Interviewer: The target is acid stress protein IbaG from Gammaproteobacteria: MLGFASPCSSQLRTIPRLSNAVVSVNGMGMQVELIEQRLLEHFPSSDVKVNGDGSHFDVRVVSAAFLDLRAVKRQQLVYAAVNDWIKDGSLHAINIKALTPDEAQP

The starting nanobody, numbered sequentially along its chain: QVQLVESGGGLVQAGGSLRLSCAASGSSSDDYVTGWYRQAPGKQRELVAAISSRGKTLYADSVKGRFTISRDNAKNTVYLQMNSLKPGDTAVYYCNLALYGEYTPSDYWGQGTQVTVSS

Predicted complex (target, then binder):
């Protein structure tokens, strides 16, 4: 049997965690749930989906409020909602799809 | 501050028509979208139709061809003409005004007007 070396700190305490809230406080930086919550505050009555790995995020916002707005303006509104995190480096990269409900249909 | 007053709801037989009105009071000169949403008991509020300040429209699939949203800028009023009504259109209808400034969107909601379509 081939053994692998373990770090001498193999008895490191893991943070126990039992709920969705515990996952959120894992010591990770920017999180999907924080971005989703912020976007729902800024775009009420929207459908928001965020995926990401803690540093790079794909954001999809579907709202009738984007009707008749050019893509640049939609991007500006979404960036404005998270601009403080972009400026302080918490949100490193964000890819935005800002769609109306008609545009979001398959 | 913007206030929205909906009117025009009521009871109508299937196949009938109603016209809802959403009158906005207060000053509004910015880019905005006015929408009609509806909520049936036990269901989530859903978009029905929306119109931009420049007149572009969109409709939920369930109402396309039956409902028409329009604006009268002189009266600061948005209308929803509802034709060929079905019992499934029964809901409280809400007017929403989404006002987008440079940095912070603001939403205003009316109190709602009941539409009941009997078979």
């Amino acid at each position: 049997m081939l053994g692998f070396a373990s770090p001498c700190s193999s008895q490191l305490r893991t943070i126990p965690r039992l709920s969705n809230a515990v996952v959120s406080v894992n010591g990770m930086g920017m999180q999907v749930e924080l971005i989703e919550q912020r976007l729902l505050e800024h775009f009420p009555s929207s459908d928001v989906k965020v995926n990401g790995d803690g540093s790079h995020f794909d954001v999809r916002v579907v709202s009738a409020a984007f009707l008749d707005l050019r893509a640049v303006k939609r991007q500006q509104l979404v960036y404005a909602a998270v601009n403080d995190w972009i400026k302080d480096g918490s949100l490193h990269a964000i890819n935005i799809k800002a769609l109306t409900p008609d545009e979001a249909q398959p | 501050q913007v206030q929205l007053v909906e009117s025009g709801g009521g009871l109508v037989q299937a196949g009938g028509s109603l016209r809802l009105s959403c009158a906005a009071s207060g000053s509004s000169s910015d880019d905005y979208v006015t929408g009609w949403y509806r909520q049936a008991p036990g269901k989530q509020r859903e978009l029905v139709a929306a119109i931009s300040s420049r007149g572009k429209t969109l409709y939920a699939d369930s109402v396309k061809g039956r409902f028409t949203i329009s604006r009268d800028n002189a009266k600061n009023t948005v209308y929803l003409q509802m034709n060929s009504l079905k019992p499934g259109d029964t809901a409280v209808y809400y007017c929403n005004l989404a006002l987008y400034g440079e940095y912070t969107p603001s939403d205003y909601w009316g109190q709602g007007t009941q539409v009941t379509v009997s078979s």

Designer: None of these binders has been made or tested, so every structure and binding effect is a prediction.

Interviewer: Would the binder be expected to bind better or worse after Y103K?

Designer: Neither, it should be similar. In CDR3, the tyrosine only grazes the target's A80, and the lysine only grazes its L77. Neither seems to contribute much, and Y103 stays.

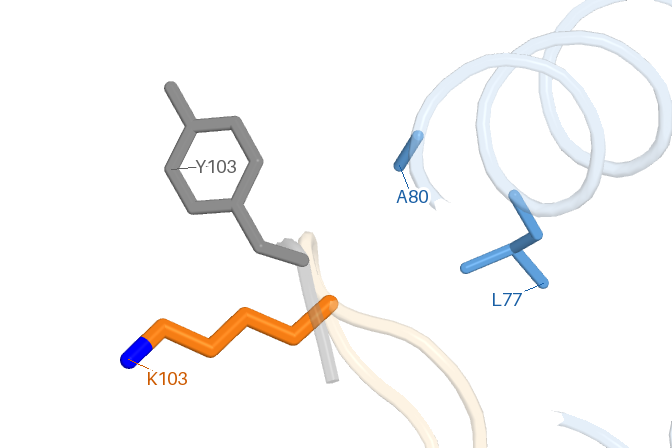
Y103K near target L77 and A80, with the old side chain gray, the new one orange and target residues blue. Throughout, dashed lines are the polar contacts of just the one model drawn; only those that persist from model to model count as bonds in the text.

Interviewer: Is P105V+D107Y predicted to be favourable or unfavourable for binding?

Designer: Favourable. In CDR3, position 105 trades the target's H42 for its hydrophobic L77. The aspartate at 107 rests on target P44, while the tyrosine also covers F43 and A65, a nonpolar patch that plausibly suits a ring better than a charge. The binder's Y100 gains a hydrogen bond to the target's A65 backbone, though its V33 leaves A65. The two changes share the credit and enter the parent sequence.

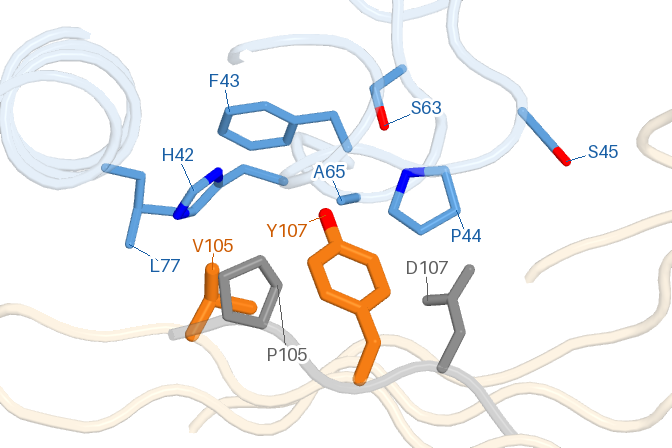
D107Y and P105V beside target H42, F43, P44, A65 and L77.

Interviewer: Frankly, is D31I bad news for predicted binding?

Designer: No, it's neutral news. This CDR1 aspartate has no lasting contact, and isoleucine merely brushes the target's L69, probably burying too little to matter. The parent sequence keeps D31.

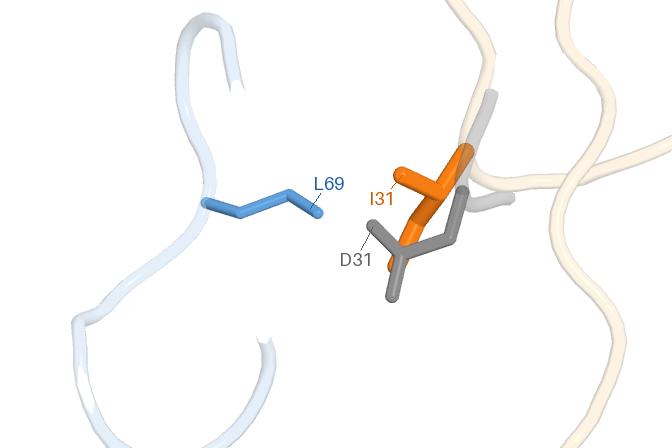
D31I near target L69.

Interviewer: Does I51Q+Y107L make the modelled binder less effective?

Designer: Yes, far less. Position 51 in CDR2 skims the target's L67 either way. Leucine at 107 keeps target P44 but loses F43 and A65, so the missing ring is a likely cause. A polar glutamine could also unsettle the nanobody's own packing. Both are dropped.

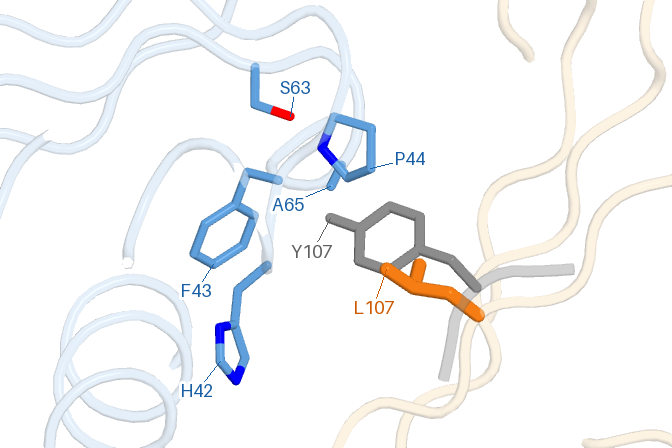
Y107L beside target F43, P44 and A65.

Interviewer: Should binding be better or worse after V33M+V105S?

Designer: About the same. Methionine in CDR1 adds the target's A64 to the existing L67 contact. Serine at 105 gives up packing on target L77 for a hydrogen bond to H42, which the binder's Y107 now touches too. Gains and losses may cancel, and neither change is kept.

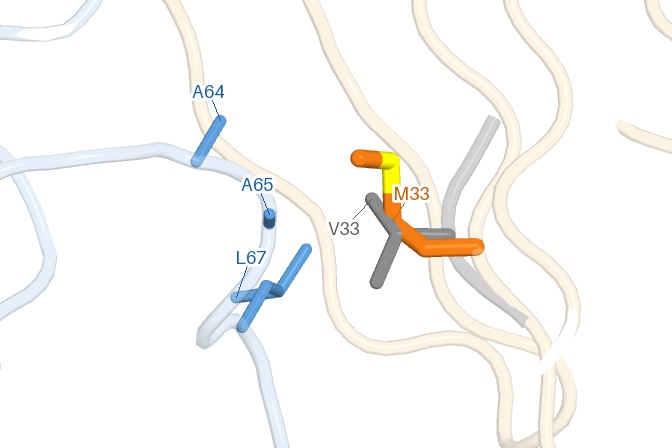
V33M beside target A64, A65 and L67.

Interviewer: Tell me whether S28I looks favourable or unfavourable.

Designer: Favourable, by prediction. Neither residue at this CDR1 position makes a steady target contact, although the binder's Y103 newly rests against target Q76. The contacts don't really explain the gain, which may come indirectly through loop shape. I28 joins the parent sequence.

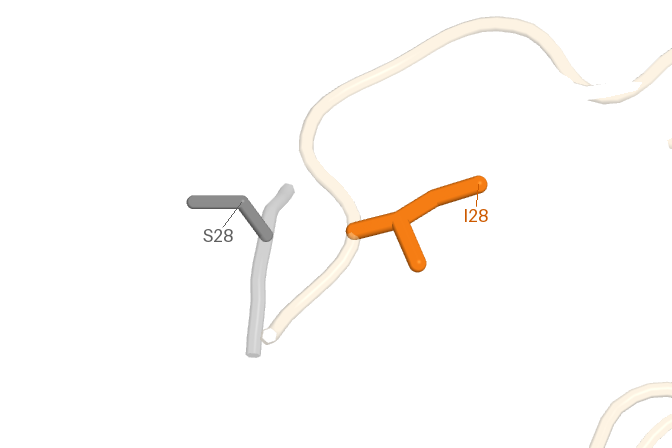
S28I, with no target residue close enough to draw.

Interviewer: Is Y100V bad news for binding?

Designer: No, good news: predicted binding rises. The CDR3 tyrosine lies against the target's L69 and L77 and hydrogen-bonds to its A65 backbone, whereas valine keeps just L69. The binder's V33 takes over target A65 from Y107, and its Y103 moves from target Q76 to A80. Perhaps the smaller hydrophobic side chain lets the loops settle better. V100 is carried forward.

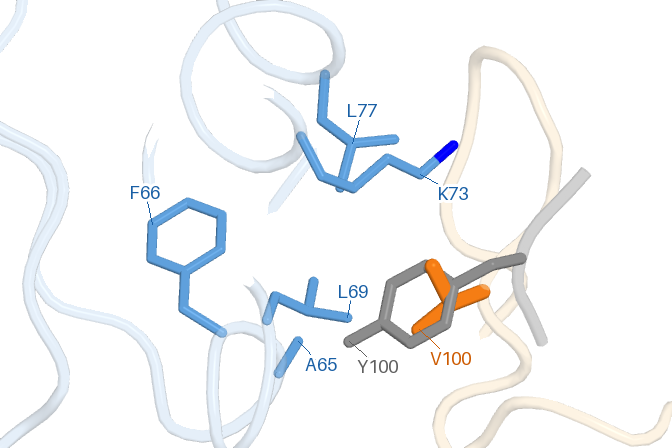
Y100V among target A65, L69, K73 and L77.

Interviewer: Would A50L+S52A+L58R+V100A be expected to make the binder less effective?

Designer: Yes, much less. In CDR2, position 50 still has little contact, alanine at 52 loses the hydrogen bond to target D68, and arginine at 58 forms a salt bridge with target D102 but leaves L67. Alanine at 100 no longer sits firmly on target L69. The binder's framework residues Y37 and L47 also lose their packing, despite new contacts from its D31 and Y107. No single change can be blamed, and all are discarded.

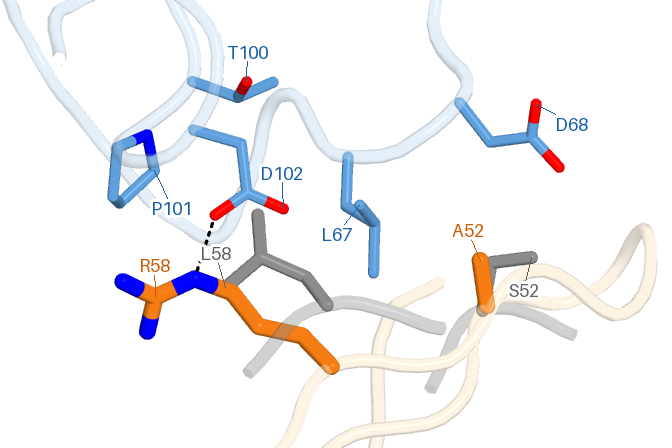
L58R and S52A near target L67, D68, P101 and D102.

Interviewer: Better or worse after V33I+T104V?

Designer: Neither, binding should be similar. Isoleucine covers the same target A65 and L67 as valine, and position 104 in CDR3 stays at the fringe of target L77. The binder's L58 gains target A64 and its K64 pairs with target D102, while its W109 leaves target S45. The parent sequence stands.

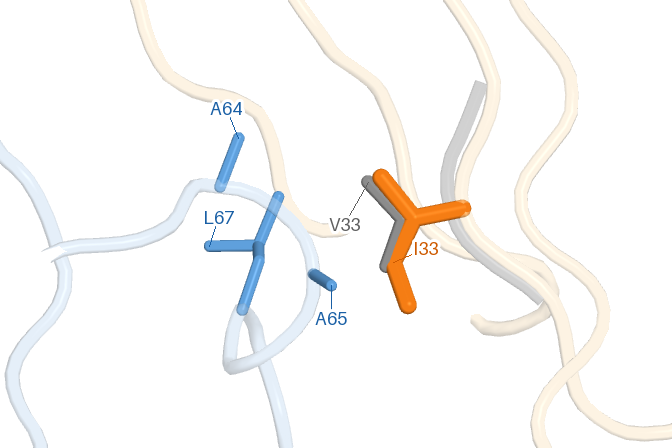
V33I beside target A64, A65 and L67.

Interviewer: Is K56R+E102N favourable or unfavourable in the prediction?

Designer: Neither; it looks neutral. Arginine in CDR2 lies along the target's L67 and D68 as lysine does. The binder's position 102 bonds to target K73 through its backbone, which asparagine can do equally well. The salt bridge from binder R54 to target D68 disappears at no evident cost. Neither change is adopted.

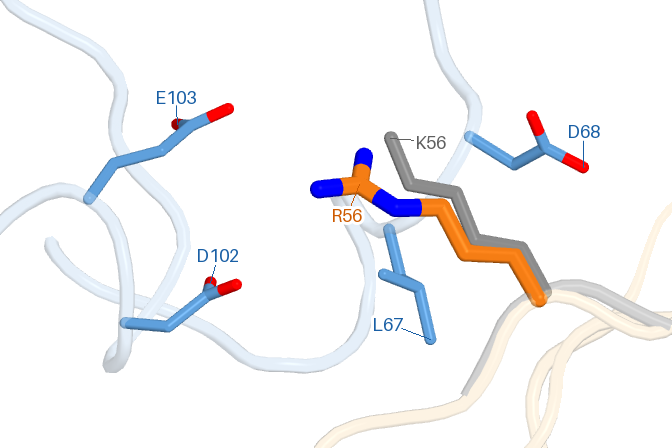
K56R near target L67 and D68.

Interviewer: Honestly, is V33I+G101D bad news?

Designer: Yes, predicted binding suffers. Isoleucine again holds target A65 and L67, and the binder's L58 again gains target A64. Aspartate at 101 preserves the backbone hydrogen bond to target K73, so the contacts show no cause. Since V33I is tolerated alongside T104V, suspicion falls on G101D: this stretch of CDR3 may need glycine's flexibility. Both are left out.

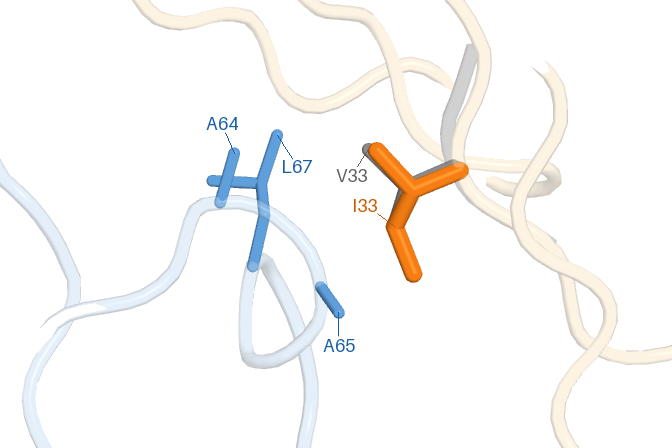
V33I next to target A64, A65 and L67.

Interviewer: Does V33L+A50H+K56Y+V100L leave the binder less effective?

Designer: Yes, it is predicted to be far less effective. In the parent sequence these positions lie on or near the target's A64, A65, L67, D68 and L69. The variant has no reliable docked position, so there are no new contacts to compare. Enlarging them all may overcrowd that surface, and none is kept.

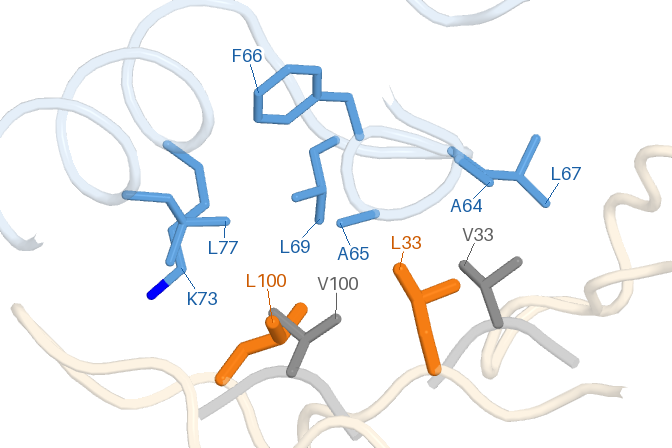
V33L and V100L near target A65, L67, L69 and L77.

Interviewer: Would T104L give better or worse predicted binding?

Designer: Neither, really. Threonine brushes the target's L77, and leucine brushes both L77 and H42. Extra hydrophobic bulk seems to earn little at this edge, so T104 stays.

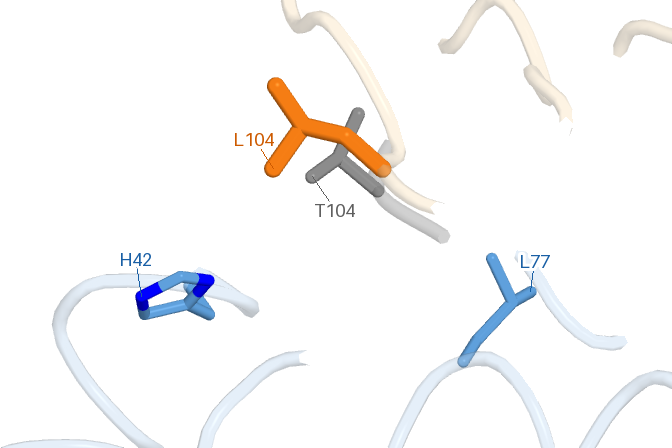
T104L near target H42 and L77, with the old binder laid onto the new pose.

Interviewer: Would you call R54K+E102Q favourable or unfavourable?

Designer: It is predicted to be neutral. Lysine in CDR2 stays against the target's D68 without arginine's salt bridge, again suggesting that this charge pair is dispensable. Glutamine at 102 keeps the backbone bond to target K73. The parent sequence is unchanged.

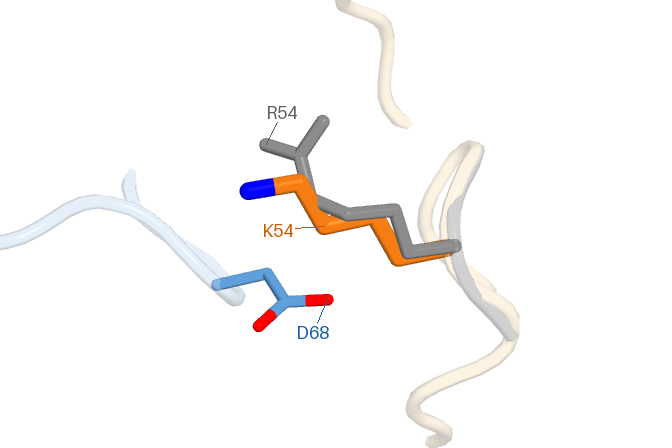
R54K beside target D68.

Interviewer: Is T34V bad news?

Designer: No, predicted binding holds level. The two side chains are similar in shape, and neither steadily touches the target from this CDR1 position. The binder's A98 picks up target A65 without apparent benefit, and T34 remains.

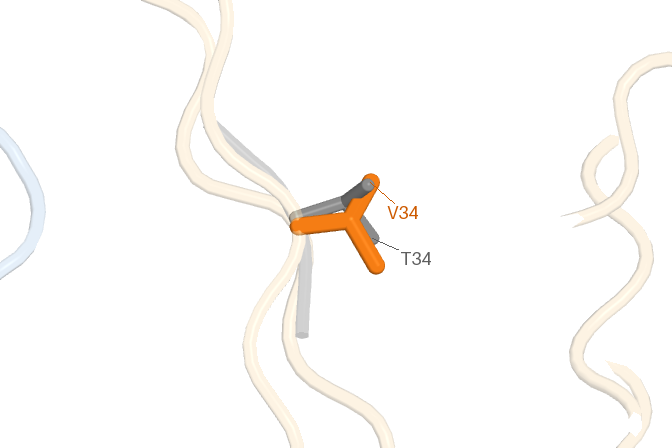
T34V, with no target residue near enough to draw.

Interviewer: Does Y107R make the binder less effective at binding?

Designer: Yes, far less in the prediction. Arginine keeps the target's P44 but loses F43, as leucine does. Because this change comes alone, it singles out the tyrosine as important, probably for laying a flat ring against the phenylalanine and proline together. Y107 stays.

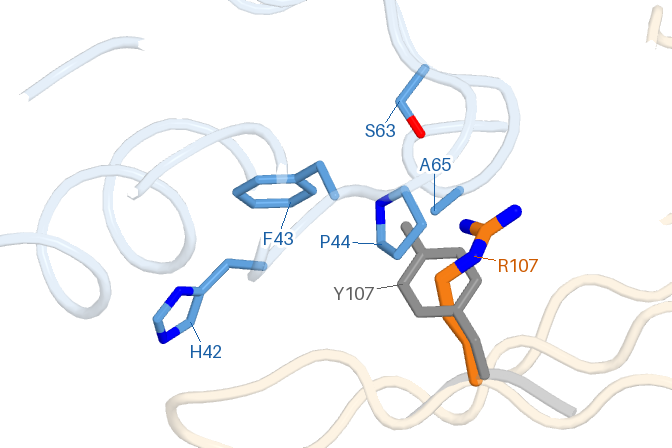
Y107R beside target H42, F43 and P44.

Interviewer: Would binding be better or worse after D31I+R54S+L58V+T104L?

Designer: Better, by prediction. Serine at 54 replaces the salt bridge to target D68 with side-chain and backbone hydrogen bonds, and the binder's S53 now does likewise. Valine at 58 keeps target P101 but releases L67 and D102. The binder's V33 gains target A64 as its L47 loses it, and its S52 and K56 stop packing against D68.

The new residues at 31 and 104 make only glancing contacts, and each is neutral alone in earlier variants. That points toward the CDR2 changes, perhaps through small polar groups closing around the aspartate, though neither is isolated. All four enter the parent sequence.

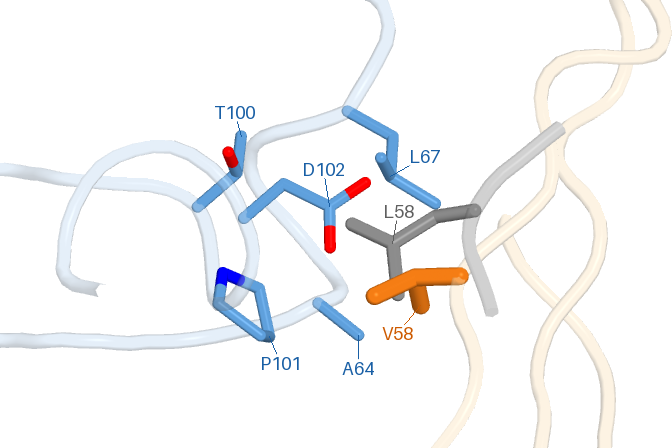
L58V near target L67, P101 and D102.

Interviewer: Is S52R+S53V+G101V+Y103F expected to be favourable or unfavourable?

Designer: Strongly unfavourable. Arginine at 52 reaches the target's A65 and L67 backbone and spreads over D68 and L69. But the binder's 52 and 53 lose their hydrogen bonds to D68, S54 loses its backbone bond there, and K56 loses its bond to target L67. Valine at 101 lets go of target K73. New packing of F103 on target Q76 and V100 on target L77 apparently cannot compensate. The blame can't be divided, and all four are dropped.

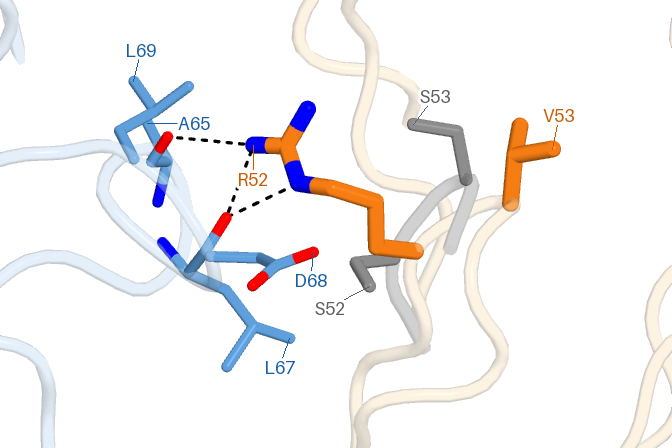
S52R and S53V near target A65, L67, D68 and L69.

Interviewer: Is V58F+L104F+V105L+Y107L bad news for binding?

Designer: Yes, predicted binding suffers badly. The phenylalanines at 58 and 104 add the target's D102 and A80 respectively, and leucine at 105 adds F43. Yet leucine at 107 again loses F43, keeping only P44. That fits the other losses on replacing this tyrosine, though the added bulk could contribute. None is retained.

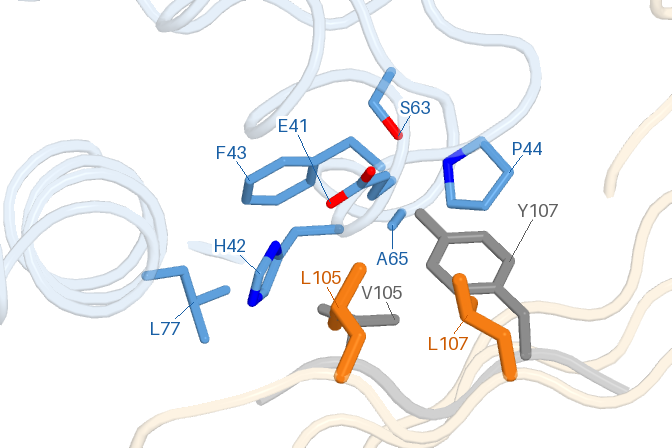
V105L and Y107L beside target F43, P44, A65 and L77.

Interviewer: Which design comes out best?

Designer: The one carrying S28I+D31I+R54S+L58V+Y100V+T104L+P105V+D107Y. It has a confidently modelled interface and is predicted to bind far better than the start.

Its sequence is: QVQLVESGGGLVQAGGSLRLSCAASGSISDIYVTGWYRQAPGKQRELVAAISSSGKTVYADSVKGRFTISRDNAKNTVYLQMNSLKPGDTAVYYCNLALVGEYLVSYYWGQGTQVTVSS

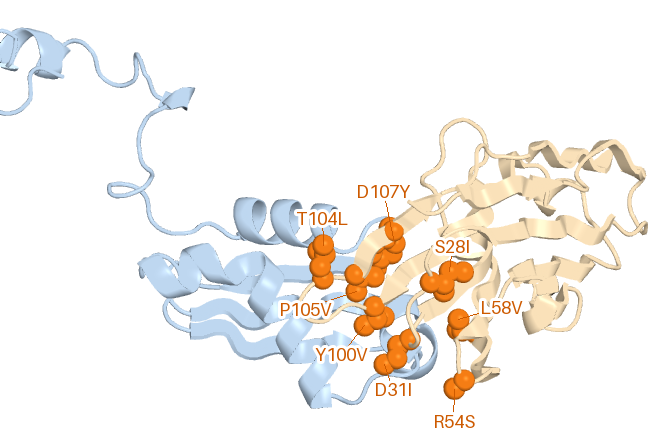
The final complex, with the target pale blue, the binder pale orange and side chains that differ from the start as orange spheres.

Interviewer: What does this target want from a binder?

Designer: Most clearly, the predictions favour tyrosine at binder position 107, against the target's F43 and P44 loop. They favour modest hydrophobic side chains nearby: V33 on target A64, A65 and L67, V100 on target L69, and V105 on target A65 and L77, although positions 33 and 105 allow some variation. The binder's L47 and V58 cover target P101, and its Y37 meets target S45.

For the polar contacts, they favour serines at binder positions 52 to 54 around target D68, with K56 bonding to the target's L67 backbone. Target K73 is held by the backbone of binder positions 101 and 102, where glycine looks safest at 101 and 102 accepts other polar residues. I28 also helps, for unclear reasons.

The predictions argue against leucine or arginine at 107, and against combinations that enlarge several central residues or strip the hydrogen bonds to D68. Extra salt bridges, or hydrophobic bulk at the rim alone, bring no clear predicted gain.